# Minibinder designs against NAC domain-containing 86-like

The target is NAC domain-containing 86-like, from Oleaceae.

Target sequence: MAFYRGGARRVALNLPQGFKFDPTDNEVLFYLKKNILDQHFPANVIPTADVYGTNPDEIPFWEFKDGNGSYWFFFTTKPSGDLVTEDGYWSPIMDAEITDGAKVVGFKRHLVFYQGKMSSGTQTLWNAHEYRVNPRIFTAVELNDGVKNKISNLVVCKIFHMEDDPVTDSDGEI

Starting binder sequence: SRDASQLAFLQSEIGQKNYESANLTDKEYVRLLIRLLELRAESDAMDEGDPRYAAVEAEIEEVQAQAIEAKAKPPQ

Predicted structure:
């Protein structure tokens, strides 16, 4: 029979209160720009998942979790068509500009997940903020064909499950 | 893993900003937590016959106890 190897018993320790991955909208866009340019940033902070093609309750949240589990960030590729999953669909309800001073540096959409078929679904408590960069934040040297394609297709999704209060949140949004 | 995700966050720009703003008790705890997570990663990368294994596991046990104690202290 195999025996368990010796070693210290490991305790799961939590981050202190106030230690969580809670970037501002501008910081999210900075991370997205880094990813588009294949530039290094800390691994495992924002994982990749097929957010738009996966039922929200099946998204692999266990790959990343901050200290309170309130919301999760993913890199994802936009599909060319509707945002449909096996059980439902994401539908946009609001779009906003993200600014740095007078410059529009990116865009944020608020999406709500509906269960059922397109146009006849039942609203769930699953919500997302989709972040897209404005191409203007890239220099001419940075803008090659590969980067241009990523700008069009690569986004960050902040996913959260809400109480019955659609107006929330520290990120100062819609 | 959870350990890898915690370490990545604490090494991030945001984690560093949280650390710089934290009270002294939380700073002490987080320093110990980072050390603990690094040691666990080192141990996990070792072959079983590595002569350092027992020493690294002993340090994990000591640092873990220190982190638990630091977490229990009142804020300062």
């Amino acid at each position: 029979m195999a025996f368990y190897r010796g070693g210290a018993r490991r305790v799961a320790l939590n981050l202190p209160q106030g230690f969580k991955f809670d970037p501002t909208d501008n910081e999210v866009l900075f991370y997205l720009k880094k990813n588009i340019l294949d530039q290094h940033f800390p691994a495992n902070v924002i994982p990749t998942a097929d957010v738009y093609g996966t039922n929200p309750d099946e998204i692999p949240f266990w790959e990343f979790k901050d200290g309170n589990g309130s919301y999760w960030f993913f890199f994802t590729t936009k599909p060319s068509g509707d945002l449909v999953t096996e059980d439902g669909y994401w539908s946009p309800i609001m779009d906003a500009e993200i600014t740095d001073g007078a410059k529009v540096v990116g865009f944020k959409r608020h999406l709500v997940f509906y269960q059922g078929k397109m146009s006849s679904g039942t609203q769930t408590l699953w919500n997302a903020h989709e972040y897209r960069v404005n191409p203007r934040i890239f220099t001419a040297v940075e803008l090659n064909d590969g980067v241009k394609n990523k700008i069009s297709n690569l986004v960050v999704c902040k996913i959260f499950h809400m109480e019955d209060d659609p107006v929330t949140d520290s990120d100062g949004e819609i | 893993s959870r350990d890898a995700s915690q370490l990545a966050f604490l090494q991030s720009e945001i984690g560093q900003k949280n650390y710089e703003s934290a009270n002294l008790t939380d700073k002490e705890y987080v320093r110990l937590l980072i050390r603990l997570l690094e040691l666990r990663a080192e141990s996990d990368a070792m072959d079983e016959g590595d002569p350092r294994y027992a020493a690294v596991e002993a340090e994990i046990e000591e640092v873990q106890a220190q982190a638990i104690e630091a977490k229990a202290k009142p804020p300062q």

All structures and changes in binding described here are computed predictions, not measurements.

## 1. Binder positions 2, 5 and 13

The first design puts valine in place of Arg2, arginine in place of Ser5 and aspartate in place of Glu13. Arg2 hydrogen-bonds to target Asn14 and the Leu13 backbone, while Ser5 and Glu13 only graze target Asn44 and Phe30, respectively.

It ranks higher than the start and becomes the working design. Arg5 hydrogen-bonds to the target's Asn44 backbone and lies against Pro47, Glu63 and Phe64. Val2 meets target Trp62, and Asp13 brushes Tyr31. Arginine's reach may explain the gain, though the three substitutions are not separated.

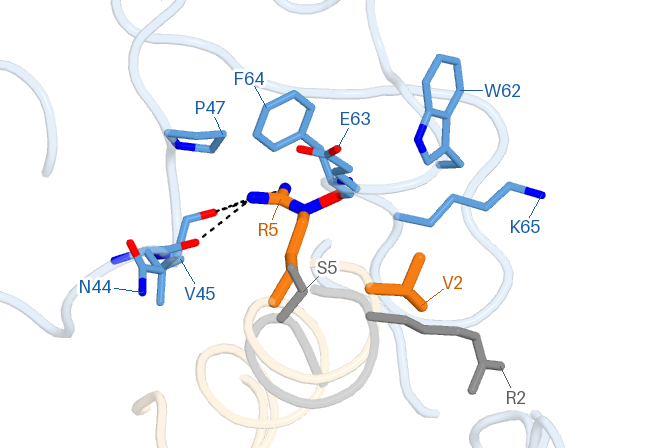
Arginine in place of Ser5 and valine in place of Arg2 near target Asn44, Pro47, Trp62 and Glu63, with old side chains gray, new ones orange and target residues blue. The close-ups each come from a single predicted structure, whose polar contacts are dashed; only those that persist from model to model count as bonds in the text.

## 2. Binder positions 26 and 46

Glutamate goes in place of Asp26, which rests on target Pro16 from helix 3, and isoleucine in place of Met46, a loop residue with no lasting target contact.

The ranking is essentially unchanged, and neither substitution is kept. Glu26 still rests on Pro16, and Ile46 only skims target Arg5, so the interface seems to gain little.

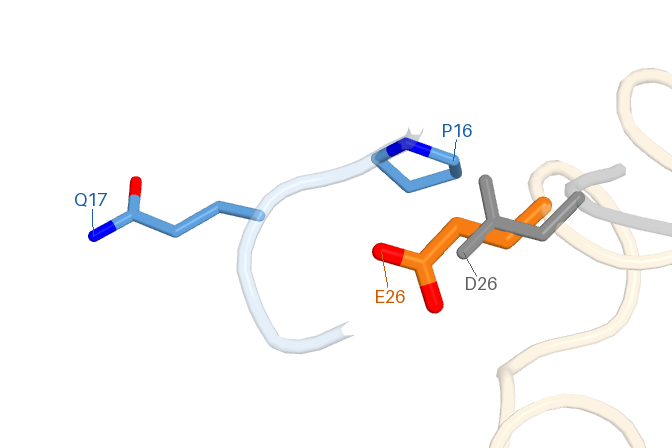
Glutamate in place of Asp26, beside target Pro16 and Gln17.

## 3. Binder positions 5 and 9

This design has alanine in place of Arg5 and tyrosine in place of Phe9, both in helix 1. Arg5 contacts the target around Asn44 and Glu63, while Phe9 sits among target Leu15, Phe19, Lys20, Phe21 and Asp66.

Predicted affinity decreases sharply, and the pair is dropped. No reliable bound arrangement emerges. Alanine cannot span arginine's contacts, and tyrosine brings a hydroxyl into a largely nonpolar site; either could be responsible.

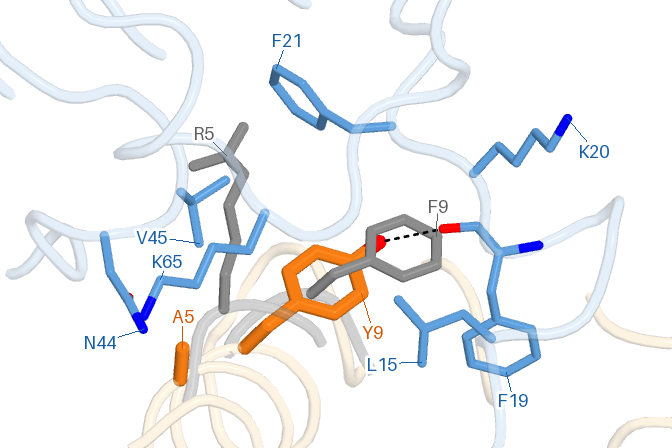
Tyrosine in place of Phe9 and alanine in place of Arg5, with target Leu15, Phe19, Phe21 and Asn44.

## 4. Binder positions 9 and 53

Here glutamate is in place of Phe9, the ring against target Leu15, Phe19 and Phe21. Tryptophan is in place of Tyr53, which hydrogen-bonds from helix 4 to the backbone of target Arg5.

The design ranks far lower and is set aside, its position on the target uncertain. Burying a carboxylate among hydrophobic side chains is probably costly, although losing the tyrosine hydroxyl may also matter.

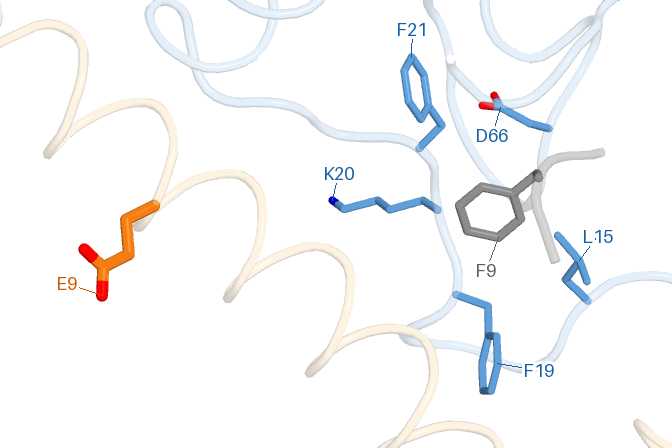
Glutamate in place of Phe9, overlaid on the earlier pose among target Leu15, Phe19 and Phe21.

## 5. Binder positions 17 and 40

The substitutions are arginine in place of Lys17 and tryptophan in place of Arg40. Lys17 in helix 2 makes only slight contact with target Glu27. Arg40 in helix 3 hydrogen-bonds to the target's Val11 backbone but lies against the like charge of Arg10.

Predicted affinity increases greatly, making this the working design. Arg17 forms a salt bridge with Glu27, and Trp40 packs against Arg10. Better charge matching at both sites plausibly outweighs the losses, which include the Val11 hydrogen bond and binder Glu57's salt bridge to Arg10.

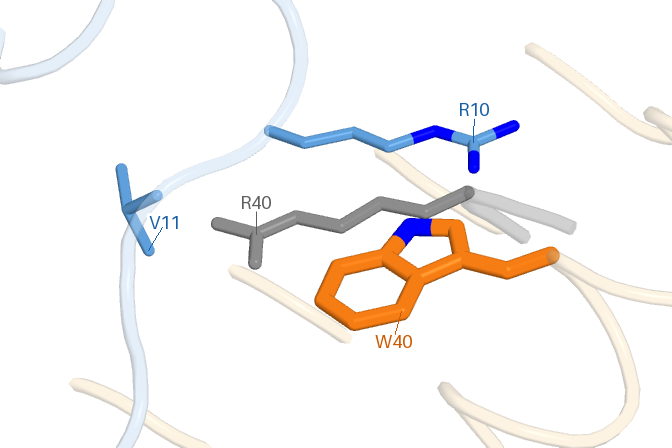
Tryptophan in place of Arg40, next to target Arg10 and Val11.

## 6. Binder positions 8 and 18

Valine is tried in place of Ala8, which touches target Asn44, and isoleucine in place of Asn18, which lies on target Phe19 and hydrogen-bonds to the Lys20 backbone.

This design ranks much worse and is discarded. It has no dependable binding geometry. Isoleucine's side chain cannot make that hydrogen bond, which may leave a target backbone group without a partner; valine's share is unknown.

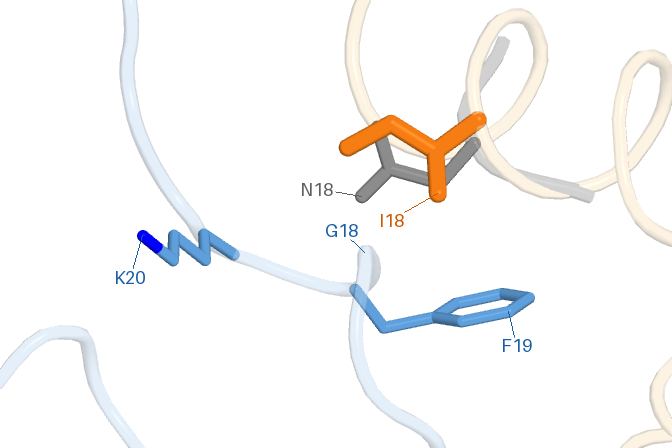
Isoleucine in place of Asn18, superposed on the earlier pose beside target Phe19 and Lys20.

## 7. Binder positions 10 and 64

Serine goes in place of Leu10, which packs against target Leu15 and Phe19. Leucine goes in place of Gln64, a helix 4 residue that touches target Val11 and hydrogen-bonds to the backbone of Arg9 and Val11.

The ranking falls steeply, so the working design stands. The complex cannot be placed with confidence. The pair likely removes two kinds of support: hydrophobic bulk at 10 and backbone recognition at 64.

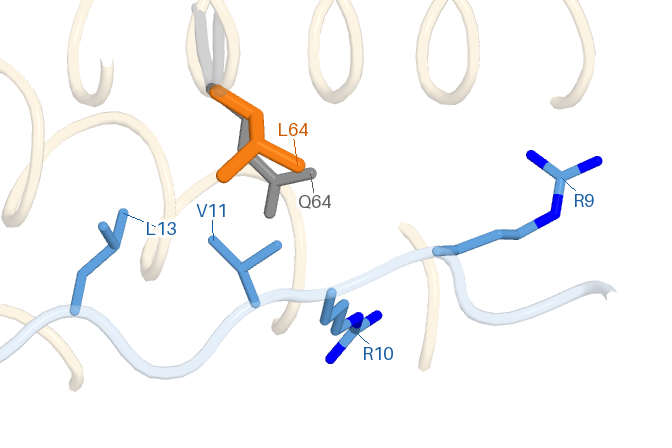
Leucine in place of Gln64, laid over the earlier pose near target Arg9 and Val11.

## 8. Binder positions 5 and 8

This design carries methionine in place of Arg5 and valine in place of Ala8. In the working design, Arg5 forms a salt bridge with target Glu63, hydrogen-bonds to the Asn44 and Glu63 backbones, and touches Val45 and Pro47. Ala8 contacts target Asn44.

It ranks lower and is not adopted. Met5 lies on target Trp62, and Val8 on Ala43 and Val45. Nonpolar packing apparently fails to replace arginine's polar contacts. Since valine at 8 permits a bound pose here, Ile18 becomes the likelier problem in design 6.

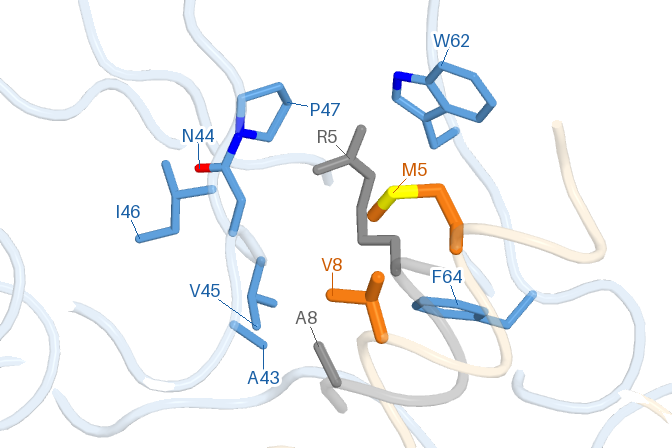
Methionine in place of Arg5 and valine in place of Ala8, near target Ala43, Val45 and Trp62.

## 9. Binder positions 6 and 17

Tyrosine is placed in place of Gln6, which lies against target Leu15, and histidine in place of Arg17, the salt-bridge partner of target Glu27.

Predicted affinity decreases markedly, and both are rejected. No convincing complex is predicted. Histidine is shorter and mostly neutral, so it probably cannot hold the salt bridge, while tyrosine may crowd the Leu15 site.

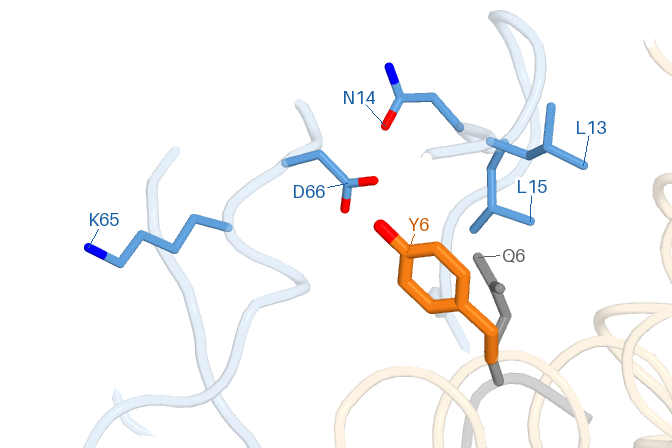
Tyrosine in place of Gln6, with target Leu13, Leu15 and Lys65.

## 10. Binder positions 57 and 67

Helix 4 receives aspartate in place of Glu57, now without a consistent target contact, and phenylalanine in place of Ala67, which grazes target Leu13.

The design ranks worse and is left behind. Asp57 touches target Gly7, and Phe67 covers Val11 and Leu13. Binder Leu37 and Trp40 also gain packing there, but Gln64 loses its hydrogen bond to Val11 and Gln6 loses contact with Leu15. The added ring may disturb these neighbors, though the contacts give no clear explanation.

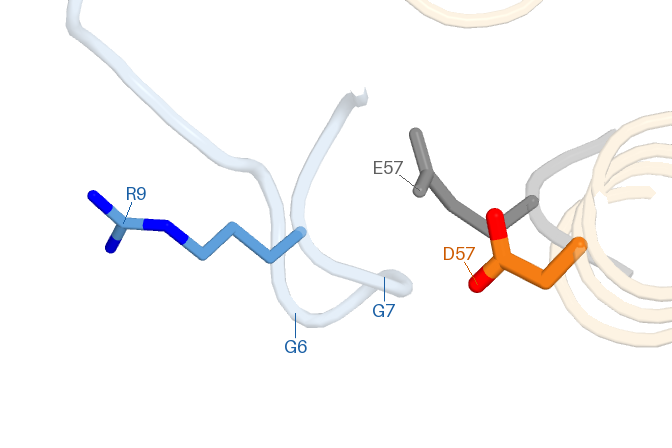
Aspartate in place of Glu57, near target Gly6, Gly7 and Arg9.

## 11. Binder positions 5 and 40

Two starting residues return: serine in place of Arg5, which pairs with target Glu63, and arginine in place of Trp40, which lies on target Arg10.

Predicted affinity decreases, so Arg5 and Trp40 stay. Ser5 only brushes target Asn44, Glu63 and Phe64. Arg40 regains its hydrogen bond to the Val11 backbone, and binder Glu57 its salt bridge to Arg10, but the two arginines are close again. That repulsion and serine's short reach could both contribute.

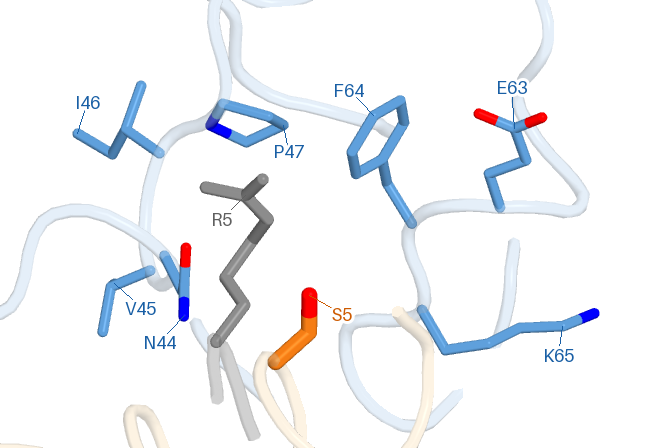
Serine in place of Arg5, with target Asn44, Pro47, Glu63 and Phe64.

## 12. Binder positions 3 and 64

Glutamate stands in place of Asp3, which has no regular target contact, and phenylalanine in place of Gln64, which hydrogen-bonds to the backbone of target Arg9 and Val11.

The result ranks lower, leaving the working design unchanged. Glu3 barely reaches target Arg10. Phe64 packs against Val11 and Leu13 but makes neither hydrogen bond. Together with design 7, this suggests that the target's loop prefers an amide here to a hydrophobic group.

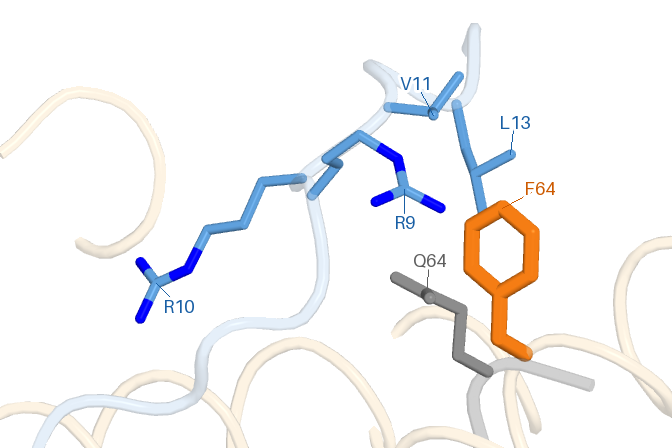
Phenylalanine in place of Gln64, beside target Arg9, Val11 and Leu13.

## 13. Binder positions 8 and 22

This design uses threonine in place of Ala8, next to target Asn44, and methionine in place of Ala22, a loop residue touching target Phe19.

It ranks far worse and is not carried forward. Its docking is unresolved. Methionine may be too large for the space beside Phe19, or threonine's branched side chain may suit helix 1 poorly.

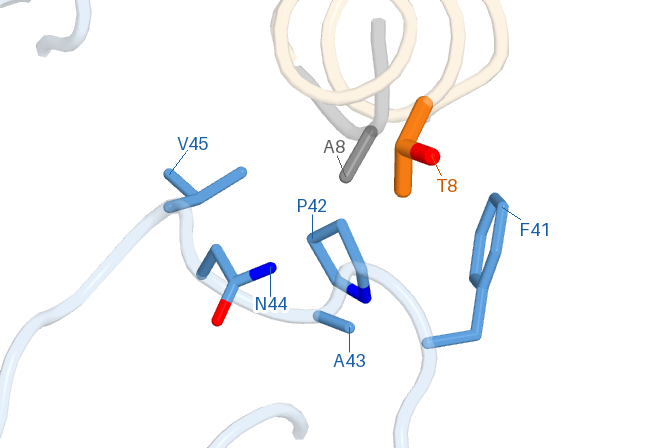
Threonine in place of Ala8, near target Ala43, Asn44 and Val45.

## 14. Binder positions 18 and 33

Glutamine goes in place of Asn18, which contacts target Phe19 and the Lys20 backbone, and alanine in place of Leu33, which packs against target Leu13 from helix 3.

The design ranks better and takes over as the working design. Gln18 keeps both contacts and adds a hydrogen bond to target Asp22. Ala33 still touches Leu13, now joined by binder Leu37, and Trp40 gains contact with target Val11. The longer amide, closer packing around the smaller alanine, or both may explain the improvement.

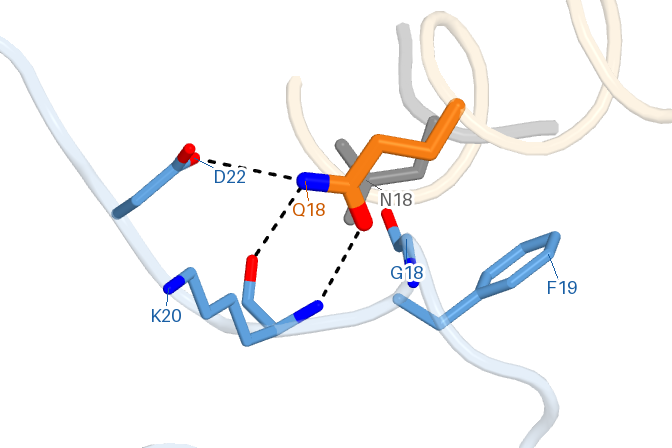
Glutamine in place of Asn18, with target Phe19, Lys20 and Asp22.

## 15. Binder positions 12 and 37

Arginine is tried in place of Ser12, a loop residue that skims target Tyr31, and glutamine in place of Leu37, which packs against target Leu13.

Predicted affinity decreases substantially, and neither is retained. No trustworthy pose is found. A polar amide likely makes a poor partner for Leu13, though the much larger residue at 12 could also interfere.

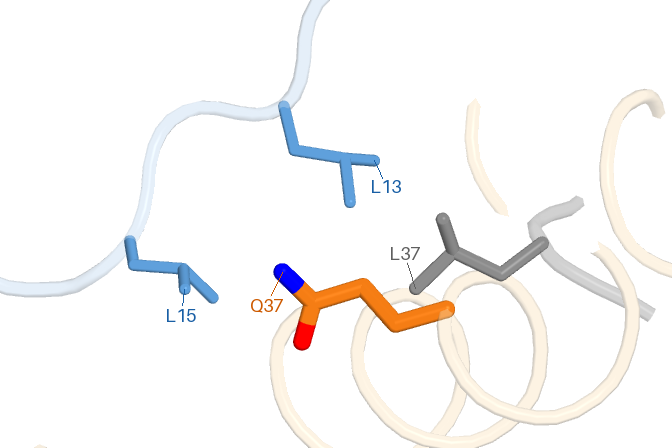
Glutamine in place of Leu37, near target Leu13 and Leu15.

## The final design and what the target favors

Design 14 is the best overall, ranking far higher than the start with a confidently predicted interface. It carries Val2, Arg5, Asp13, Arg17, Gln18, Ala33 and Trp40.

Final binder sequence: SVDARQLAFLQSDIGQRQYESANLTDKEYVRLAIRLLELWAESDAMDEGDPRYAAVEAEIEEVQAQAIEAKAKPPQ

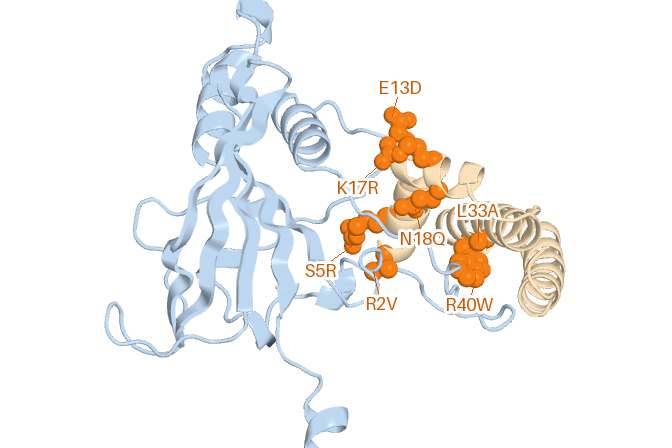
The final complex, with the target pale blue, the binder pale orange and side chains that differ from the start as orange spheres.

Substitutions always come in groups, so preferences at single positions are inferences. The predictions favor a hydrophobic center: binder Phe9 and Leu10 against target Leu15 and Phe19, and Leu37 against target Leu13, with alanine sufficient at 33. Around it, they favor arginines at 5 and 17 for target Glu63 and Glu27, and a neutral aromatic at 40 against target Arg10. Glutamines at 18 and 64 supply hydrogen bonds to the target's loop backbone.

The same predictions argue against polar groups at 9, 10 or 37, hydrophobic replacements for the two glutamines, shorter or uncharged residues at 5 and 17, and a positive charge at 40. Added bulk at 6, 8, 12, 22 or 67 appears only in lower-ranking designs and is best approached with caution.